# An antibody Fv against the antitoxin HigA

The starting antibody covered a largely helical surface of a bacterial addiction module antidote protein of the HigA family, where a hydrophobic patch lay between charged edges. All structures and outcomes here were computed by prediction, and binding was never measured.

Target: MRKIRRQPTHPGRIIQEDYLKPLSITIKTMAELVGVSRKTMSKIINGKGSVTPDMALRLSRAFDTTPDLWLNLQKNYDLWSAEKVSKEWKKVKPIPIYLLHSNGEINSEQAV

Starting Fv: VH: QVQLQESGPGLVKPSETLSLTCTVSGFSFLVYTDHWVRQAPGKGLEWLGVIYQDGSTTYNTPFTSRLTISVDTSKNQFSLKLSSVTAADTAVYYCARLGIRLTHHWGQGTLVTVSS VL: EIVLTQSPDFQSVTPKEKVTITCRASQSLLSSRHWYQQKPDQSPKLLIKHISTLVSGIPSRFSGSGSGTDFTLTINSLEAEDAATYYCQQTYGTPWTFGQGTKLEIK

Here is the predicted structure of the unmutated complex.
Amino acid sequence: MRKIRRQPTHPGRIIQEDYLKPLSITIKTMAELVGVSRKTMSKIINGKGSVTPDMALRLSRAFDTTPDLWLNLQKNYDLWSAEKVSKEWKKVKPIPIYLLHSNGEINSEQAV
Amino acid sequence: QVQLQESGPGLVKPSETLSLTCTVSGFSFLVYTDHWVRQAPGKGLEWLGVIYQDGSTTYNTPFTSRLTISVDTSKNQFSLKLSSVTAADTAVYYCARLGIRLTHHWGQGTLVTVSS
Amino acid sequence: EIVLTQSPDFQSVTPKEKVTITCRASQSLLSSRHWYQQKPDQSPKLLIKHISTLVSGIPSRFSGSGSGTDFTLTINSLEAEDAATYYCQQTYGTPWTFGQGTKLEIK
Repeated sequence: MRKIRRQPTHPGRIIQEDYLKPLSITIKTMAELVGVSRKTMSKIINGKGSVTPDMALRLSRAFDTTPDLWLNLQKNYDLWSAEKVSKEWKKVKPIPIYLLHSNGEINSEQAV
Repeated sequence: QVQLQESGPGLVKPSETLSLTCTVSGFSFLVYTDHWVRQAPGKGLEWLGVIYQDGSTTYNTPFTSRLTISVDTSKNQFSLKLSSVTAADTAVYYCARLGIRLTHHWGQGTLVTVSS
Repeated sequence: EIVLTQSPDFQSVTPKEKVTITCRASQSLLSSRHWYQQKPDQSPKLLIKHISTLVSGIPSRFSGSGSGTDFTLTINSLEAEDAATYYCQQTYGTPWTFGQGTKLEIK
């Protein structure tokens, strides 16, 4: 089986499509229910803002979920985005265990 | 805890209007939607429609011309009217309320038979 | 309209065995997929919401999973009281739809 890498769904789309739409809840009403500004909620719903740990706790109380549901969605989205936007992390090399002898000495040919 | 109870006539003549009321008791939900679902004898579940707190409705496509769902907030009731019924409308009719936690609370169901 | 197709339509199973019921959607859905249990002459009872979230008061032998267009209900150690008809449901789009049902009997 070959997996095609796709952009993970932003938690904001999950909130809107799976949780708000069945009840016809507006962004304004949702913001009031979880005690945040409408601007904060709108950014999350539209994929412009992140679900923080505090927001994950609020959503978990509102929707009877774990906070981990929301944090994992955000983590997957952020990791995928970071992999696509920046190339600097690819320049980090694995720390070579091979350079360290078991007694702490370093092979001089490999220590440059 | 929320309790829902369907009420209305169990027998309706063909071409007449089927009318049911769901009475909701127990704890009040801040945010909810109210639904009707039916099940013909020996058949599966069929979603009929929903009424939202703003009074707007959405009906399943086959019922758009015959179905009316309404609410009476003063009595904590919502109702179903299905016009021009036939034997195909014989079913157990369930009312249900969906709360913010996305858990449906169902009535016990009431059998409505369409027969001369 | 989103069509849900369950498999199998019927299953007869020995107590204590594992049972898996599959629901296939006619299109890809997000997480608005749910499982109901219905016993004869009773209203449907929600078991699992949003693919895998167990409803409070439902025994832990019930679990759900899914990806893409397919989602499953699993009963890990079947008990006699689990004899019922099981329905999947989607609430992703109106009209909301149910699968055709899977009747589960105990040997």

The prefixes H: and L: mark the heavy and light chains, each numbered sequentially, and unprefixed residues belong to HigA. The heavy chain lay over Leu23, Ile25 and Phe63, while the light chain faced Arg13, Glu17 and Asp18. Each mutant was compared with the parent sequence, meaning the best design up to that point.

## The light chain at Arg13 and Tyr19

L:Y92D replaced a CDR-L3 tyrosine that hydrogen-bonded to Arg13. Predicted affinity fell sharply, and no reliable complex emerged. Aspartate might seem a natural partner for arginine, but it probably lacked the reach and brought negative charge near Glu17 and Asp18.

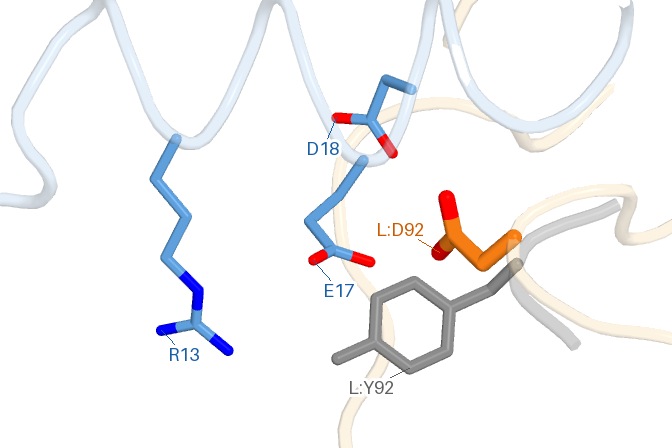
L:Y92D overlaid on the parent pose beside Arg13, Glu17 and Asp18, with the old side chain gray, the new one orange and target residues blue. These views use one predicted model apiece and draw its polar contacts as dashes; the discussion ignores those that don't recur across predictions.

L:T53Q changed a CDR-L2 threonine that had no consistent contact with HigA. The mutant came out ahead in the prediction and became the parent sequence. The longer glutamine reached Tyr19 with a hydrogen bond, which apparently outweighed losing the L:Lys49 salt bridge to Asp64 and the H:Leu30 contact with Leu33.

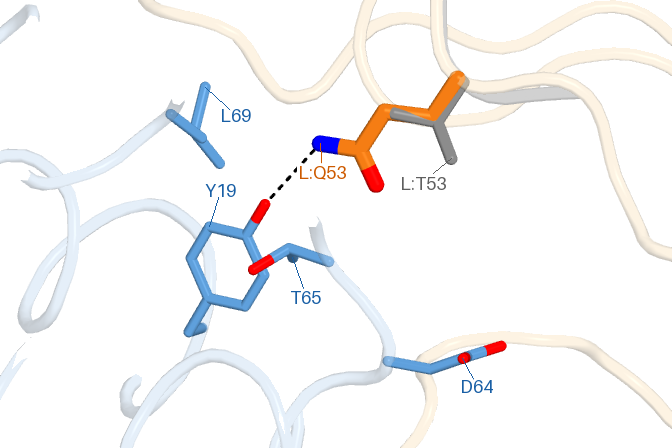
L:T53Q with Tyr19, Asp64, Thr65 and Leu69.

## The heavy chain at Asp64 and Leu23

H:R101I removed a CDR-H3 arginine that hydrogen-bonded to the backbone of Arg61 and Ala62, lay against Phe63 and formed a salt bridge with Asp64. Predicted affinity decreased greatly, leaving the binding mode uncertain. A branched hydrocarbon probably suited this polar edge poorly.

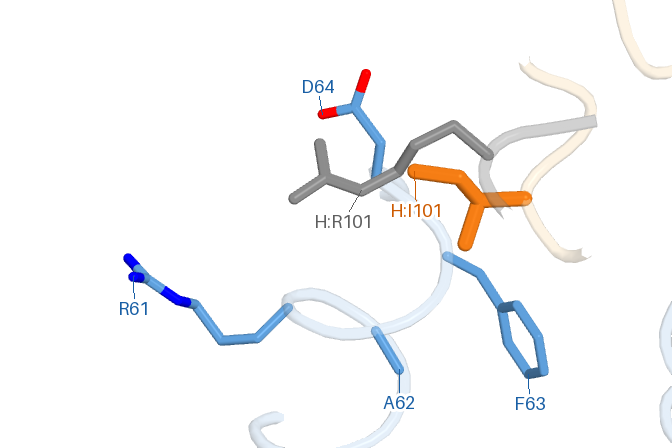
H:R101I overlaid on the parent pose beside Arg61, Ala62, Phe63 and Asp64.

H:Y32N altered a CDR-H1 tyrosine that only grazed Leu23. This mutant came out behind in the prediction. Asparagine found no lasting partner, although L:Lys49 regained its salt bridge. The contacts explained little; the ring may have supported the loop.

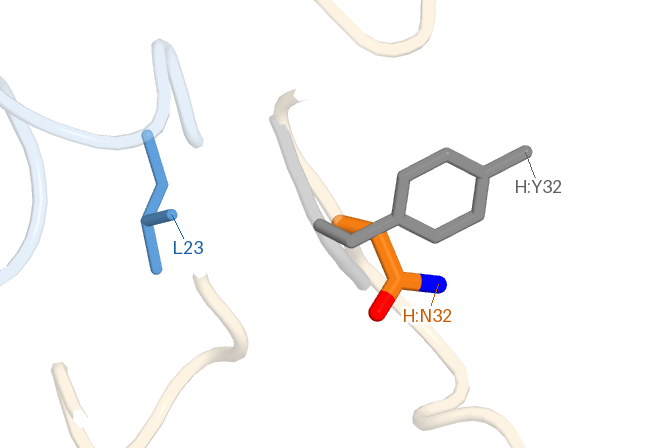
H:Y32N near Leu23.

## CDR-L1 and the hydrophobic patch

L:L30G removed a leucine side chain that rested against Arg13, Ile14 and Glu17. The mutation was expected to reduce affinity severely, and the Fv could not be placed with confidence. Glycine presumably gave up that packing and loosened the loop.

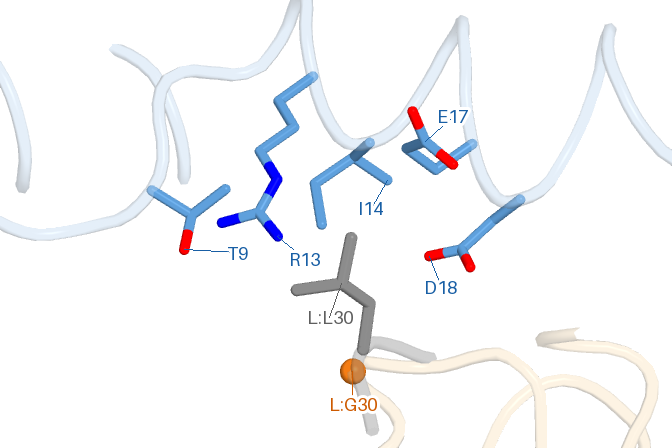
L:L30G overlaid on the parent pose near Arg13, Ile14 and Glu17.

H:L102M exchanged the CDR-H3 leucine lying against Tyr19 and Leu23. Predicted affinity was essentially unchanged, so the parent sequence stayed. Methionine made no persistent contact, but H:Ile100 reached Ile25 and L:Lys49 paired with Asp64, perhaps in compensation.

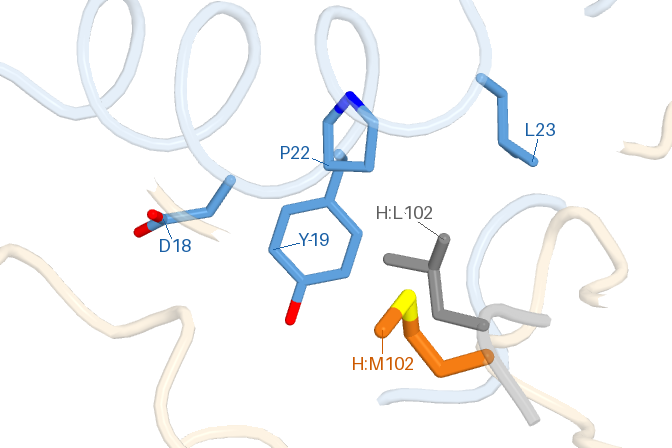
H:L102M with Asp18, Tyr19, Pro22 and Leu23.

H:V31W/L:L30A/L:S32R changed a valine touching Leu23 and Ile25, the leucine over Ile14, and a serine that hydrogen-bonded to Asp18 through backbone and side chain. The mutant finished far behind in the prediction, without a dependable pose. Crowding by tryptophan or arginine and lost packing at alanine were all plausible, but could not be separated.

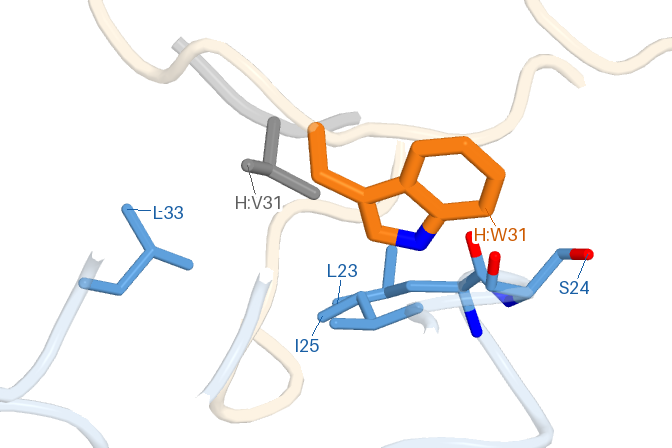
H:V31W overlaid on the parent pose near Leu23, Ser24, Ile25 and Leu33.

L:L30I swapped the leucine on Arg13, Ile14 and Glu17 for its isomer. Predicted affinity fell steeply, and no convincing arrangement was found. Since isoleucine keeps the size and hydrophobicity, the position appeared to need leucine's shape, which branches farther from the backbone.

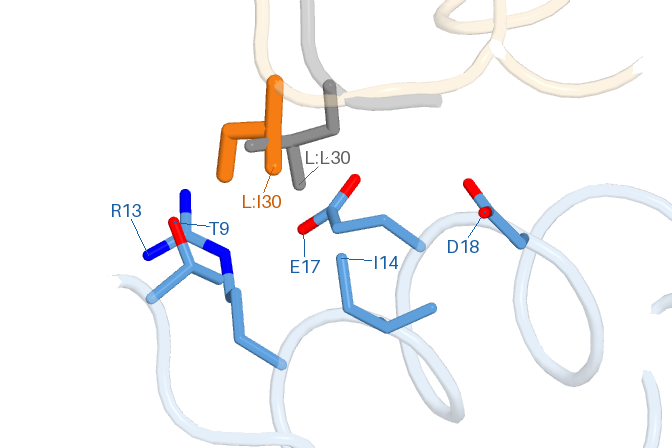
L:L30I near Arg13, Ile14 and Glu17.

## CDR-H3 at Phe63

H:I100T/L:S32K/L:W96Q replaced the isoleucine touching Leu23 and Phe63, a serine bonded to Asp18, and the tryptophan against Pro22. Predicted affinity decreased markedly, with no trustworthy pose. Making two hydrophobic contacts polar may have contributed, as may lysine's length in place of a compact serine.

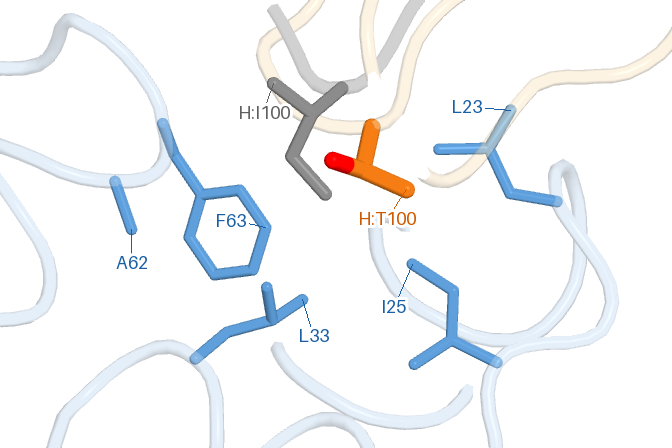
H:I100T overlaid on the parent pose near Leu23, Ile25 and Phe63.

H:I100Y changed only that isoleucine between Leu23 and Phe63. It was expected to reduce affinity. Tyrosine kept no stable hold on the target, suggesting that its long, polar-tipped ring fitted the patch less well than a compact aliphatic group.

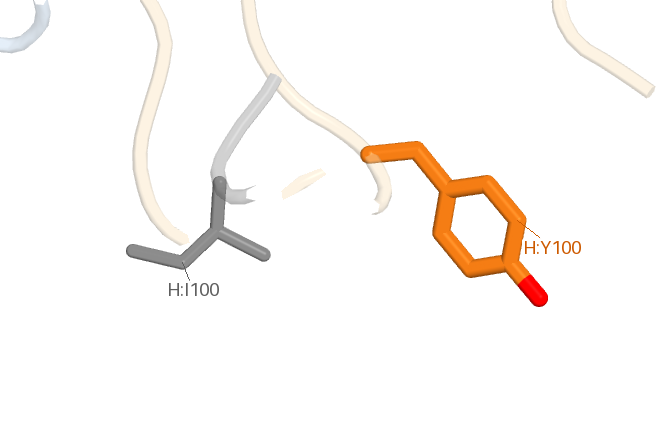
H:I100Y with the parent binder overlaid on the new pose and no target residue close enough to draw.

H:R101N/H:L102S/L:T91N altered the arginine paired with Asp64, the leucine on Tyr19 and Leu23, and a threonine brushing Pro22. The mutant came out about level in the prediction and was not kept. H:Asn101 still lay against Phe63 and Asp64, while H:Ser102 and L:Asn91 only skimmed Tyr19 and Pro22, respectively.

L:Trp96 lost Pro22, but H:Val31 gained Leu33, H:Ile100 gained Ile25, and the L:Lys49 salt bridge returned. These shifts may have balanced out. At least in this combination, arginine was dispensable.

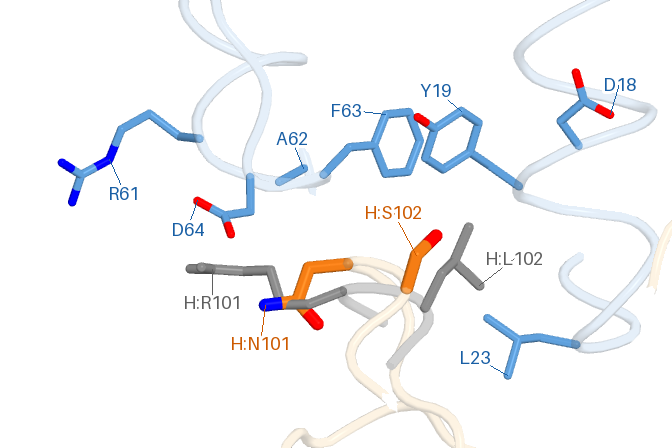
H:R101N/H:L102S with Tyr19, Leu23, Phe63 and Asp64.

## Around Pro22 and Asp18

H:T33S took a methyl group from a CDR-H1 threonine that contacted Leu23. Predicted affinity rose, and the mutation was carried forward. Serine kept that contact and added a hydrogen bond to the Pro22 backbone, probably because its hydroxyl could orient more freely.

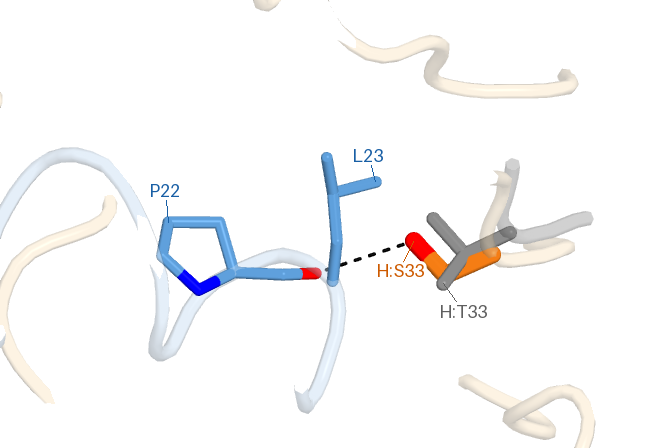
H:T33S with Pro22 and Leu23.

H:L102G/L:S31V/L:Y92I changed the leucine now on Tyr19 and Pro22, the other serine bonded to Asp18, and the tyrosine engaging Arg13 and Glu17. A large decrease in predicted affinity followed. Glycine made no steady contact, valine touched Ile14 and Asp18, and isoleucine retained only Glu17.

The hydrogen bonds from both light-chain positions disappeared, as did the one from L:Gln53 to Tyr19. Extra packing by H:Ile100 and H:Arg101 apparently could not offset the combined losses.

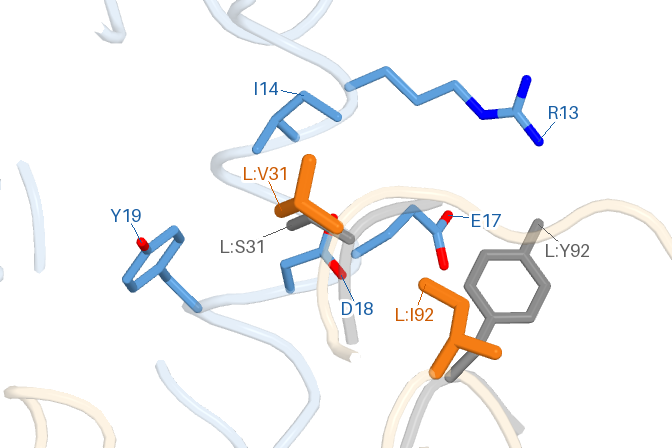
L:S31V/L:Y92I with Arg13, Ile14, Glu17 and Asp18.

## CDR-H1 and CDR-H3

H:L30P/H:G99D/H:L102M replaced a leucine grazing Leu33, a glycine just reaching Leu23, and the leucine against Tyr19 and Pro22. Predicted affinity increased, and all three entered the parent sequence. Proline had no regular contact and aspartate stayed marginal, but methionine settled against Tyr19 and Leu23. H:Ile100 also regained Leu23, and L:His50 hydrogen-bonded to Tyr19.

Methionine alone had been neutral in an earlier background, so altered loop shapes may have helped seat it, though no single mutation could take the credit.

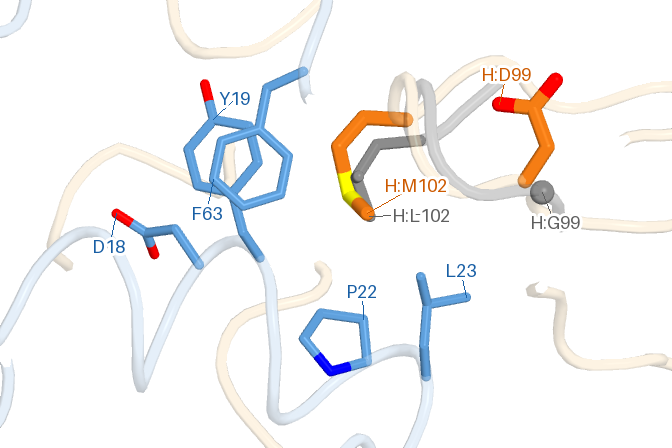
H:G99D/H:L102M with Tyr19, Pro22, Leu23 and Phe63.

H:V31E/H:R101V/L:S32K changed the valine on Leu23 and Ile25, the arginine against Phe63 and Asp64, and a serine holding Asp18. The mutant came out far behind in the prediction, with its placement unresolved. Possible causes included a charge on the hydrophobic patch, another branched hydrocarbon beside Asp64, and disrupted bonding to Asp18.

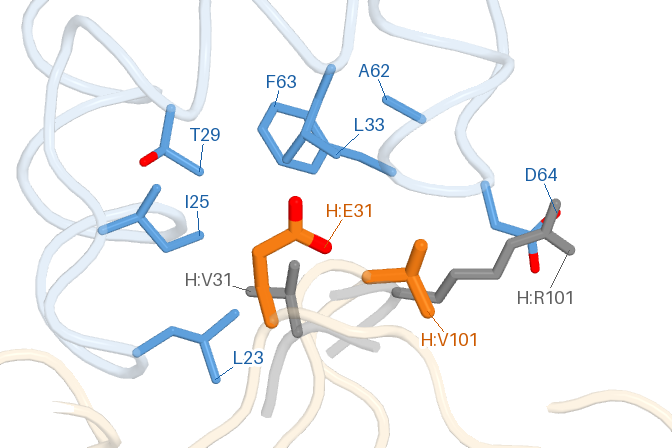
H:V31E/H:R101V overlaid on the parent pose near Leu23, Ile25, Phe63 and Asp64.

H:H104M replaced a histidine at the base of CDR-H3 that had no sustained contact with HigA. The mutation was expected to enhance affinity and was retained. Methionine also stayed off the target. L:His50 traded its Tyr19 hydrogen bond for packing against Asp18, and L:Ser31 lost its backbone bond to Asp18. These changes did not explain the gain, which may have come from packing within the antibody.

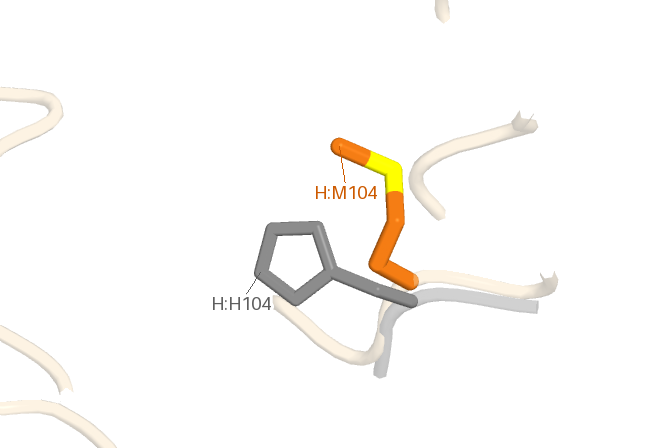
H:H104M, with no target residue near enough to draw.

## The whole interface

The best design combined H:L30P/H:T33S/H:G99D/H:L102M/H:H104M with L:T53Q. It came out far ahead of the starting Fv in the prediction, with a confidently modelled interface.

Final Fv: VH: QVQLQESGPGLVKPSETLSLTCTVSGFSFPVYSDHWVRQAPGKGLEWLGVIYQDGSTTYNTPFTSRLTISVDTSKNQFSLKLSSVTAADTAVYYCARLDIRMTMHWGQGTLVTVSS VL: EIVLTQSPDFQSVTPKEKVTITCRASQSLLSSRHWYQQKPDQSPKLLIKHISQLVSGIPSRFSGSGSGTDFTLTINSLEAEDAATYYCQQTYGTPWTFGQGTKLEIK

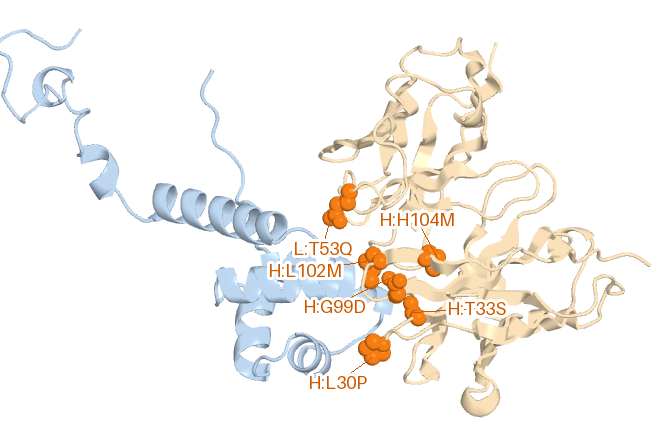
The final complex, with HigA pale blue, the Fv pale orange and side chains that differ from the start as orange spheres.

The predictions favored hydrophobic cover for Tyr19, Pro22, Leu23, Ile25 and Phe63. This came from the aliphatic H:Val31, H:Leu98 and H:Ile100, the flexible H:Met102, and the rings of H:Tyr52 and L:Trp96, with the small H:Ser33 bonding to the Pro22 backbone. At the charged edges, they favored the hydroxyls of L:Ser31 and L:Ser32 on Asp18, L:Leu30 and L:Tyr92 against Arg13, and a polar residue such as H:Arg101 beside Asp64. L:Gln53 and H:Met104 were also preferred, although neither was among the final contacts.

The predictions argued against shrinking or reshaping L:Leu30, making L:Tyr92 acidic, trading H:Tyr32 for asparagine, enlarging H:Ile100 to tyrosine, or replacing H:Arg101 with a branched hydrocarbon. Long basic residues in place of L:Ser32 also fared poorly despite the nearby Asp18, though they were tested only alongside other mutations.